# Fitting a nanobody to the ribonuclease VapC

This site on the bacterial ribonuclease VapC mixes hydrophobic side chains with charged and polar groups across helices, strands and loops. A binder must displace water from that surface without leaving buried polar groups short of partners.

Target sequence: MNIILLDTNIVSFLYKGDSRAKQYASYLQGQRLAISFMTVAELYQWAAVRRWGAGRKKQLEESLKANYIILAFNIELCQIWREIRAVRRARGKPISPQDAWIAATALQYKLPLVTHNPADFEDIQNLEVITAVS

Starting nanobody (VHH): QVQLQESGGGLVQPGGSLRLSCAASGFSLKLYMQYWVRQAPEKGLEWVSVIFFFFFFVYYADSVKGRFTVSRDNAKNTLYLQMNSLKPEDAAQYYCAKNTGGDINDGSEVRGQGTQVTVSS

Computed backbone of the complex, before any changes:
Amino acid sequence: MNIILLDTNIVSFLYKGDSRAKQYASYLQGQRLAISFMTVAELYQWAAVRRWGAGRKKQLEESLKANYIILAFNIELCQIWREIRAVRRARGKPISPQDAWIAATALQYKLPLVTHNPADFEDIQNLEVITAVS
Amino acid sequence: QVQLQESGGGLVQPGGSLRLSCAASGFSLKLYMQYWVRQAPEKGLEWVSVIFFFFFFVYYADSVKGRFTVSRDNAKNTLYLQMNSLKPEDAAQYYCAKNTGGDINDGSEVRGQGTQVTVSS
Repeated sequence: MNIILLDTNIVSFLYKGDSRAKQYASYLQGQRLAISFMTVAELYQWAAVRRWGAGRKKQLEESLKANYIILAFNIELCQIWREIRAVRRARGKPISPQDAWIAATALQYKLPLVTHNPADFEDIQNLEVITAVS
Repeated sequence: QVQLQESGGGLVQPGGSLRLSCAASGFSLKLYMQYWVRQAPEKGLEWVSVIFFFFFFVYYADSVKGRFTVSRDNAKNTLYLQMNSLKPEDAAQYYCAKNTGGDINDGSEVRGQGTQVTVSS
């Protein structure tokens, strides 16, 4: 059983029951699912925007811990993050800080990244991207 | 102790129906992503359906779509697979499984022992 890293949009599709999640069902089946600390932060931001009560926020936390390997921040990750951003800036295609943390996590753990926005992760050396978007 | 136990398999004629059960203990089904898989003697594991726990959305493999339906009884902590219009190619050992989080160094998946479905032609 292999480990794959999910971009925040994939986790959001699964959590909302978005119909686009179907396109990824075969990629997720039988795999261990990992997410970056940054994805956890983005989902908490989403819950805050929607003004979730404490009970629903706790259910989100329990659900994330139960279903995902949560890959925490570490010092070595910062160097990977900087390199990704430096390369993308030099090519005139800056990457958001959030996406850079997710890509850095995938690179540090040598995991393929599943995303619905493959263009956001272009030109990142050694990053394997899995997507249903052609 | 986290466990899954499948039941409800048996022998059925083509066009017949069966309902499989997956009883969960040690965890709440509504908090976990689950899936149904099957294994025929000459084939590897084939996914049948994926159940996304947050809103109980179910996605089916194209080979079973329209014929198979998943439901969940939260009070009994049990997942069901209703199989209609069964075909000989549906004959297999059927398993339910749940995904796991935890530590990256922990490689466990929870799966039951399975239940056999036989379709006689």

Numbering is sequential along each chain and follows no antibody scheme. All structures and changes in binding come from computational prediction, and none was measured experimentally.

## CDR1 and CDR2

Candidate 1 makes Y32W in CDR1 and D103L in CDR3, and comes out behind the starting design in the prediction. Neither nanobody is placed reliably on the target, so contacts cannot explain the difference. The start remains the running best.

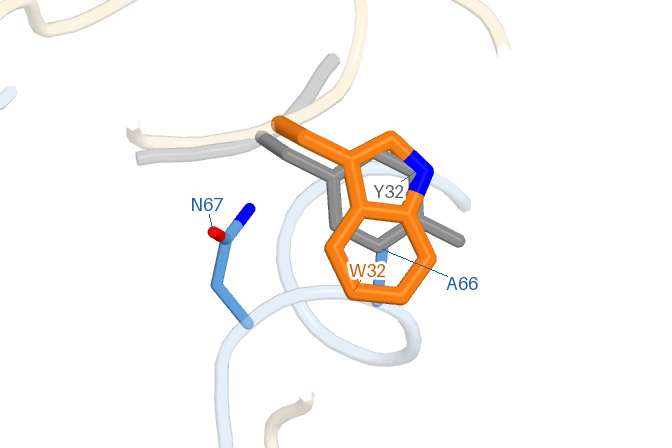
Y32W with target Ala66 and Asn67; close-ups show the old side chain in gray, the new one in orange and target residues in blue. In every panel, a dashed line is a polar contact in that particular model; the text follows the consensus of the predictions, so the two can differ.

Candidate 2 pairs Y32N with Y59H in CDR2, and predicted binding is stronger. The nanobody now has a credible placement: its Asn32 grazes target Ala66 and Asn67, while its His59 rests on target Ala25 and Ser26 and hydrogen-bonds to Gln29. Either mutation could be responsible, and both are kept.

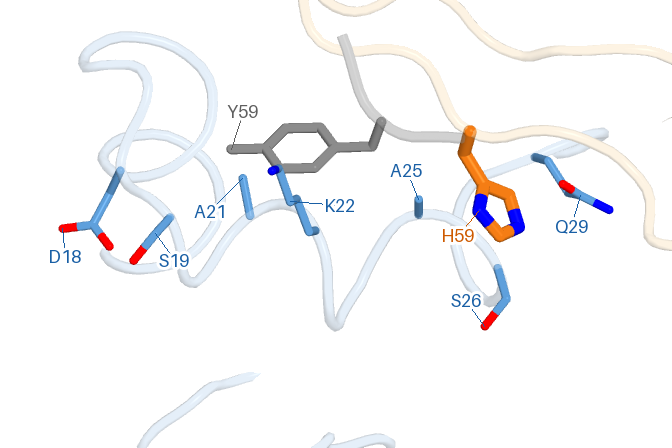
Y59H with target Ala25, Ser26, Gln29 and their neighbors.

Candidate 3, M33F in CDR1, leaves predicted binding essentially unchanged. The ring keeps methionine's contact with target Leu33 and adds Leu14, Asn67 and Tyr68. However, CDR2 loses some packing and its hydrogen bond to target Gln29, which may cancel the gain. Binder Met33 stays.

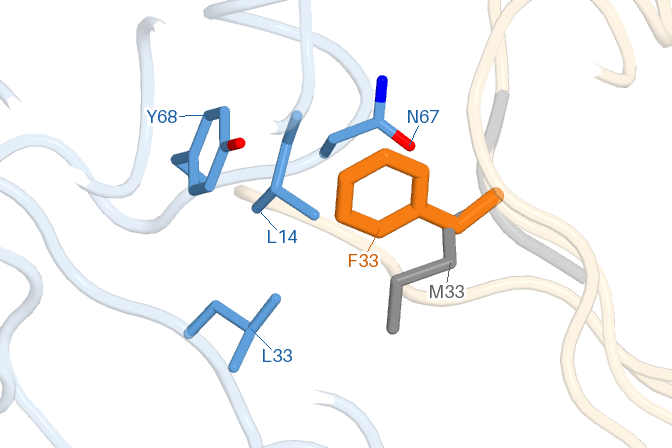
M33F with target Leu14, Leu33, Asn67 and Tyr68.

Candidate 4 combines F57Q and H59S in CDR2 and is computed to be about neutral. Binder Gln57 trades the ring's packing against target Lys22 and Ala25 for contact with Gly17 and a hydrogen bond to the Asp18 backbone. Binder Ser59 meets target Lys22 in place of histidine's partners. The exchange appears even, and neither mutation is kept.

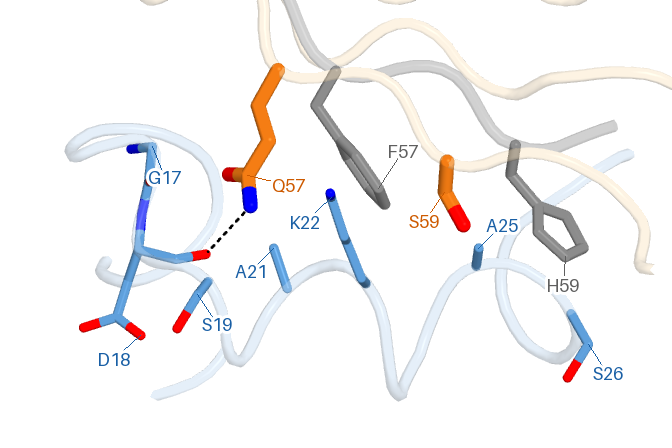
F57Q and H59S with target residues including Gly17, Asp18, Lys22 and Ala25.

Candidate 5, F52K with F53W in CDR2, is predicted to destabilize the complex severely. Both phenylalanines cover target Leu14 in the running best, and without them the nanobody has no dependable placement. A charge beside leucine is plausibly costly, as is fitting a larger ring, but the effects are not separated. Both mutations are dropped.

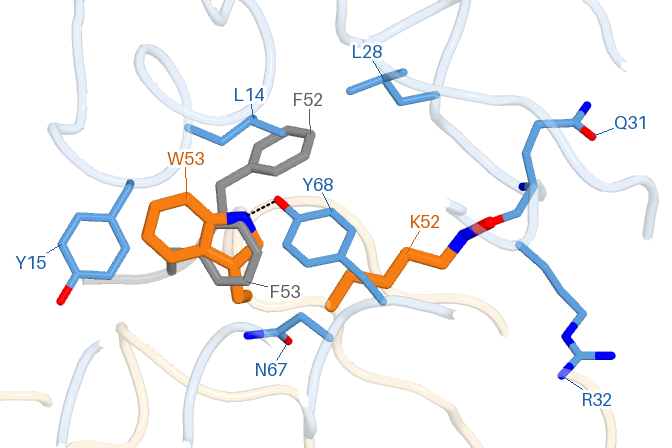
F52K and F53W with target residues including Leu14, Leu28 and Asn67.

## CDR3 and the neighboring loops

Candidate 6 brings N99I and G101A into CDR3 and is expected to enhance affinity greatly. Binder Ile99 gives up asparagine's hydrogen bond to the target Gln31 backbone and lies against Met1. Binder Ala101 keeps the backbone bond to target Arg32, loses the one to Ala66, and gains packing with Asn67 and Tyr68. Nonpolar contact, also extended by CDR2 at target Tyr15, seems to outweigh the lost bonds. Both mutations carry forward.

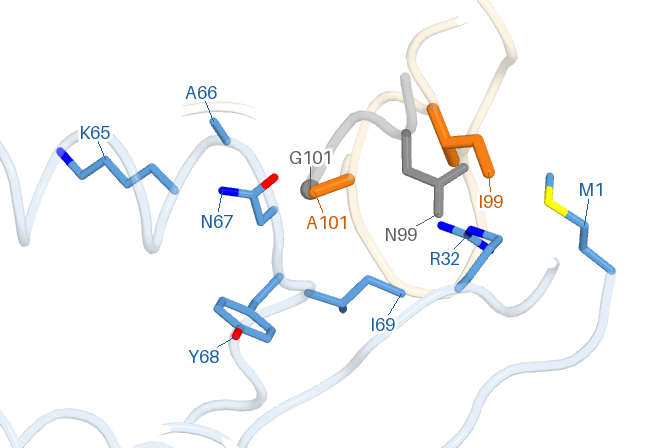
N99I and G101A with target residues including Met1, Arg32, Asn67 and Tyr68.

Candidate 7, F56D with H59Y in CDR2, is computed to be favorable. Binder His59 by now touches only target Ala25, whereas the restored tyrosine spans Ala25, Ser26 and Gln29. Binder position 56 has no persistent partner before or after, so aspartate may simply suit an exposed spot. The pair joins the running best, with neither mutation singled out.

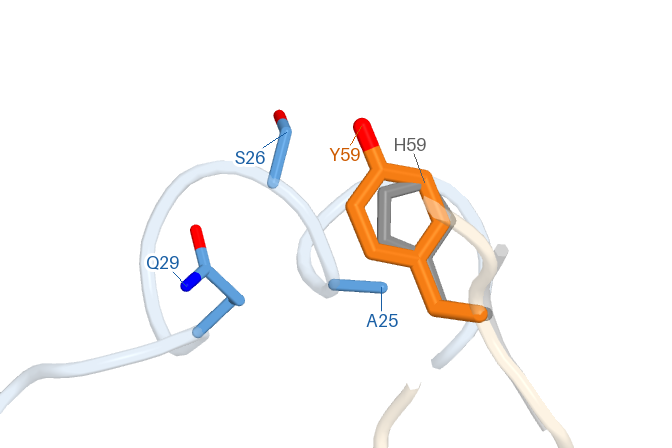
H59Y with target Ala25, Ser26 and Gln29.

With M33F in CDR1 and G107T in CDR3, candidate 8 falls far behind in the prediction. Binder Phe33 makes the same contacts as in candidate 3, but binder Leu31 loses its hold on target Gln59 and Ser63. Binder Thr107 lacks glycine's faint contact with target Arg32. Since M33F alone is neutral in the earlier design, the cause may be lost glycine flexibility or a ring that fits the updated interface poorly. Neither is retained.

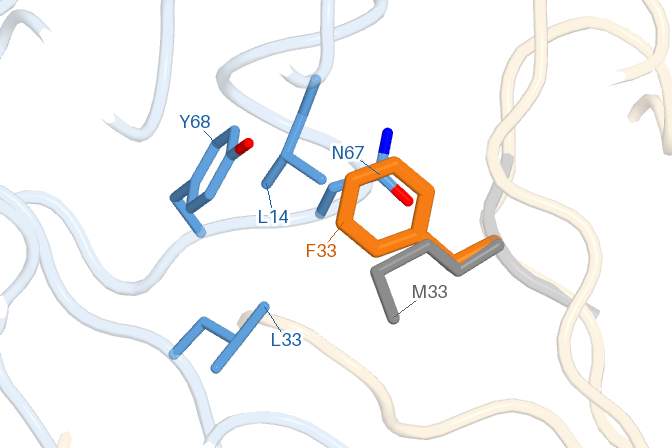
M33F beside target Leu14, Leu33, Asn67 and Tyr68.

Candidate 9 makes only E109I, in CDR3, and is predicted to stabilize the complex. Glutamate merely brushes target Met1, while isoleucine packs against it. A branched hydrocarbon probably suits methionine better than a carboxylate does, and the mutation is adopted.

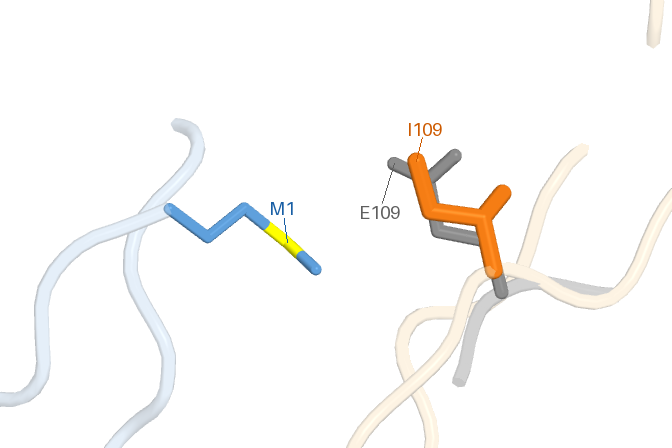
E109I with target Met1.

## The target's helices and adjoining strands

For candidate 10, F52Y with F55S in CDR2, predicted binding is weaker. Binder Tyr52 keeps target Leu14 but loses Ala25. Binder Ser55 hydrogen-bonds to the target Leu14 backbone instead of covering Lys16 and Gly17. That bond apparently does not repay the lost packing, and both phenylalanines stay.

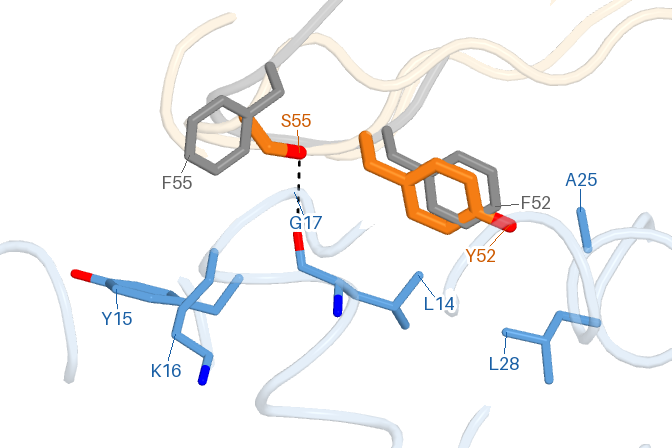
F52Y and F55S with target residues including Leu14, Lys16, Gly17 and Ala25.

Candidate 11, A101P in CDR3, comes out level in the prediction. Proline retains alanine's contacts and adds target Ala66 and Ile69, but binder Ile104 parts from target Leu71, perhaps offsetting the gain. The running best keeps alanine.

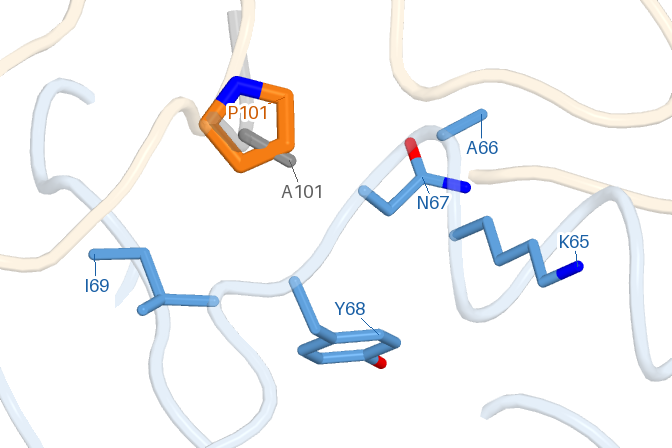
A101P with the target stretch from Lys65 to Ile69.

Candidate 12 joins L31F in CDR1 to I104P in CDR3 and is expected to reduce affinity sharply. Binder Phe31 loses leucine's packing with target Glu62 and Ser63, along with the backbone bond to Ser63. Binder Pro104 touches target Ile69 in place of the hydrophobic group of Ile3, Leu71 and Tyr109. Both replacements are nonpolar, so shape or backbone restraint is the likely problem. The pair is discarded.

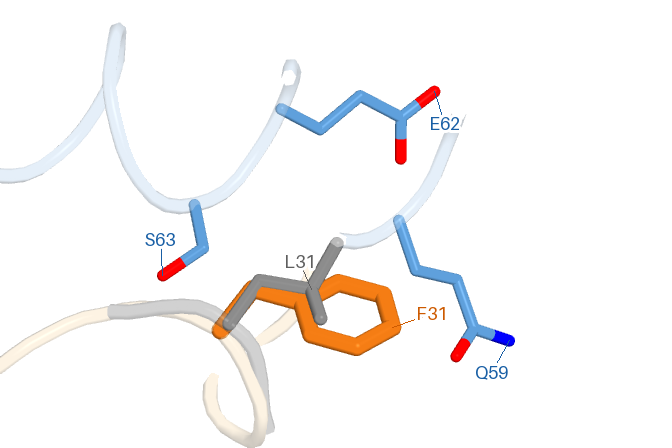
L31F with target Gln59, Glu62 and Ser63.

Candidate 13, F53S in CDR2, is computed to be unfavorable. The ring sits among target Leu14, Tyr15, Asn67 and Tyr68, whereas serine offers only a hydrogen bond to Ser63. This lone mutation suggests that filling the partly aromatic patch is worth more than the polar contact. Binder Phe53 remains.

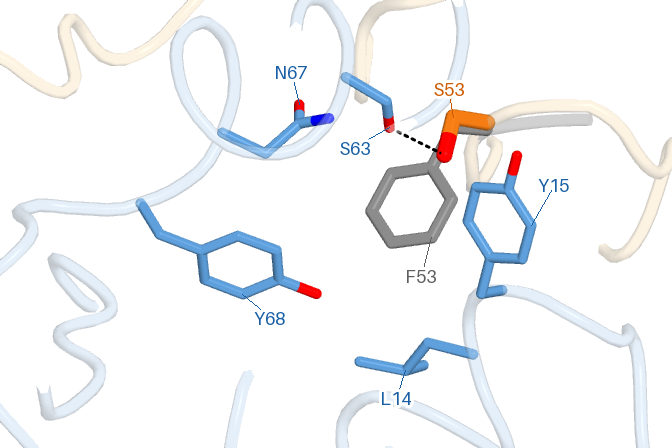
F53S with target Leu14, Tyr15, Ser63, Asn67 and Tyr68.

Candidate 14 carries L31I and I104V, with no appreciable change in predicted binding. Binder Ile31 loses target Gln59 but preserves the backbone bonds to Ser63 and Asn67. Binder Val104 still reaches target Ile3 and Tyr109, though it loses Leu71 and the bond to Arg32. Similar aliphatic shapes seem tolerated, but neither is taken forward.

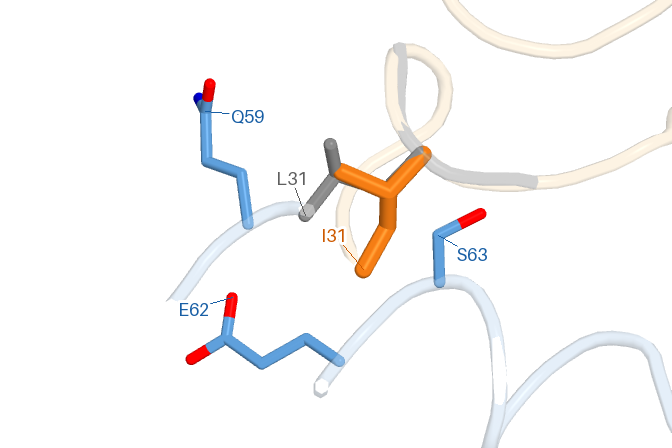
L31I with target Gln59, Glu62 and Ser63.

Candidate 15, L31N in CDR1 with D106W in CDR3, is predicted to destabilize the complex. Binder Asn31 loses packing with target Gln59 and Glu62 and the backbone bond to Ser63. Binder Trp106 keeps its backbone bond to target Arg32 without adding packing, while binder Ile104 loses its bond to that arginine. Either mutation could account for the decline, and both are set aside.

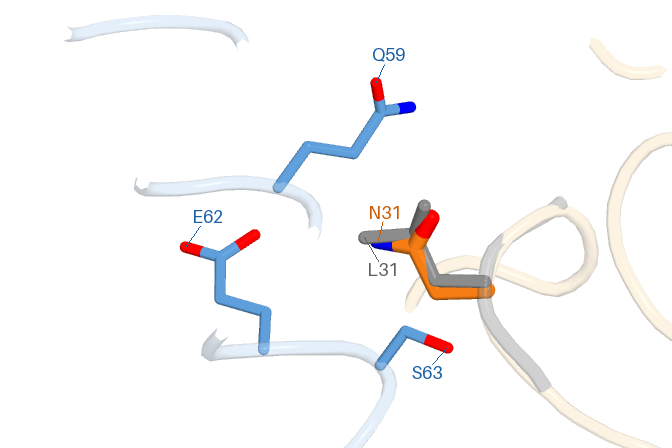
L31N with target Gln59, Glu62 and Ser63.

## The whole interface

The overall best is candidate 9, which carries Y32N, F56D, N99I, G101A and E109I, with the binder's original Tyr59 restored. Its interface is modelled with confidence, and its predicted binding is far stronger than that of the start.

Final sequence: QVQLQESGGGLVQPGGSLRLSCAASGFSLKLNMQYWVRQAPEKGLEWVSVIFFFFDFVYYADSVKGRFTVSRDNAKNTLYLQMNSLKPEDAAQYYCAKITAGDINDGSIVRGQGTQVTVSS

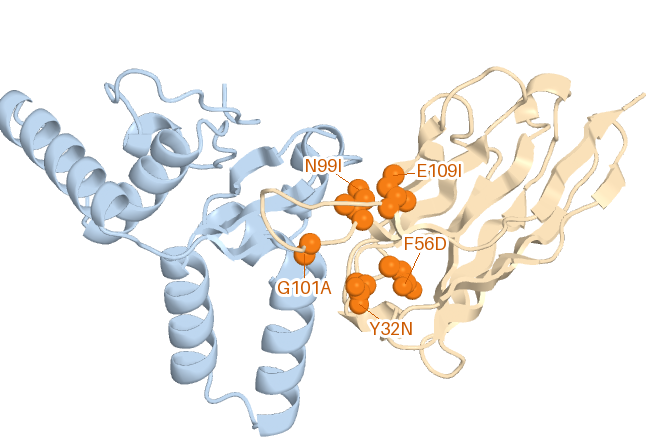
The final complex, with the target pale blue, the binder pale orange and side chains that differ from the start as orange spheres.

The predictions favor an aromatic CDR2, with binder Phe52 and Phe53 over target Leu14, binder Phe54 and Phe55 along target Tyr15 to Gly17, and binder Tyr59 against target Ala25, Ser26 and Gln29. In CDR3 they favor aliphatic side chains: Ile99 and Ile109 at target Met1, a compact residue at binder position 101, and binder Ile104 against target Ile3, Leu71 and Tyr109. Leucine or isoleucine suits binder position 31. Backbone hydrogen bonds tie CDR1 to target Ser63 and Asn67, and CDR3 to target Arg32.

The predictions argue most directly against trading binder Phe53 for a small polar residue. On the evidence of paired mutations only, they also disfavor more polar side chains at binder positions 52 and 55, phenylalanine or asparagine at 31, proline at 104, tryptophan at 106 and threonine at 107. Extra contacts at one position bring no predicted gain in the candidates where they merely displace others.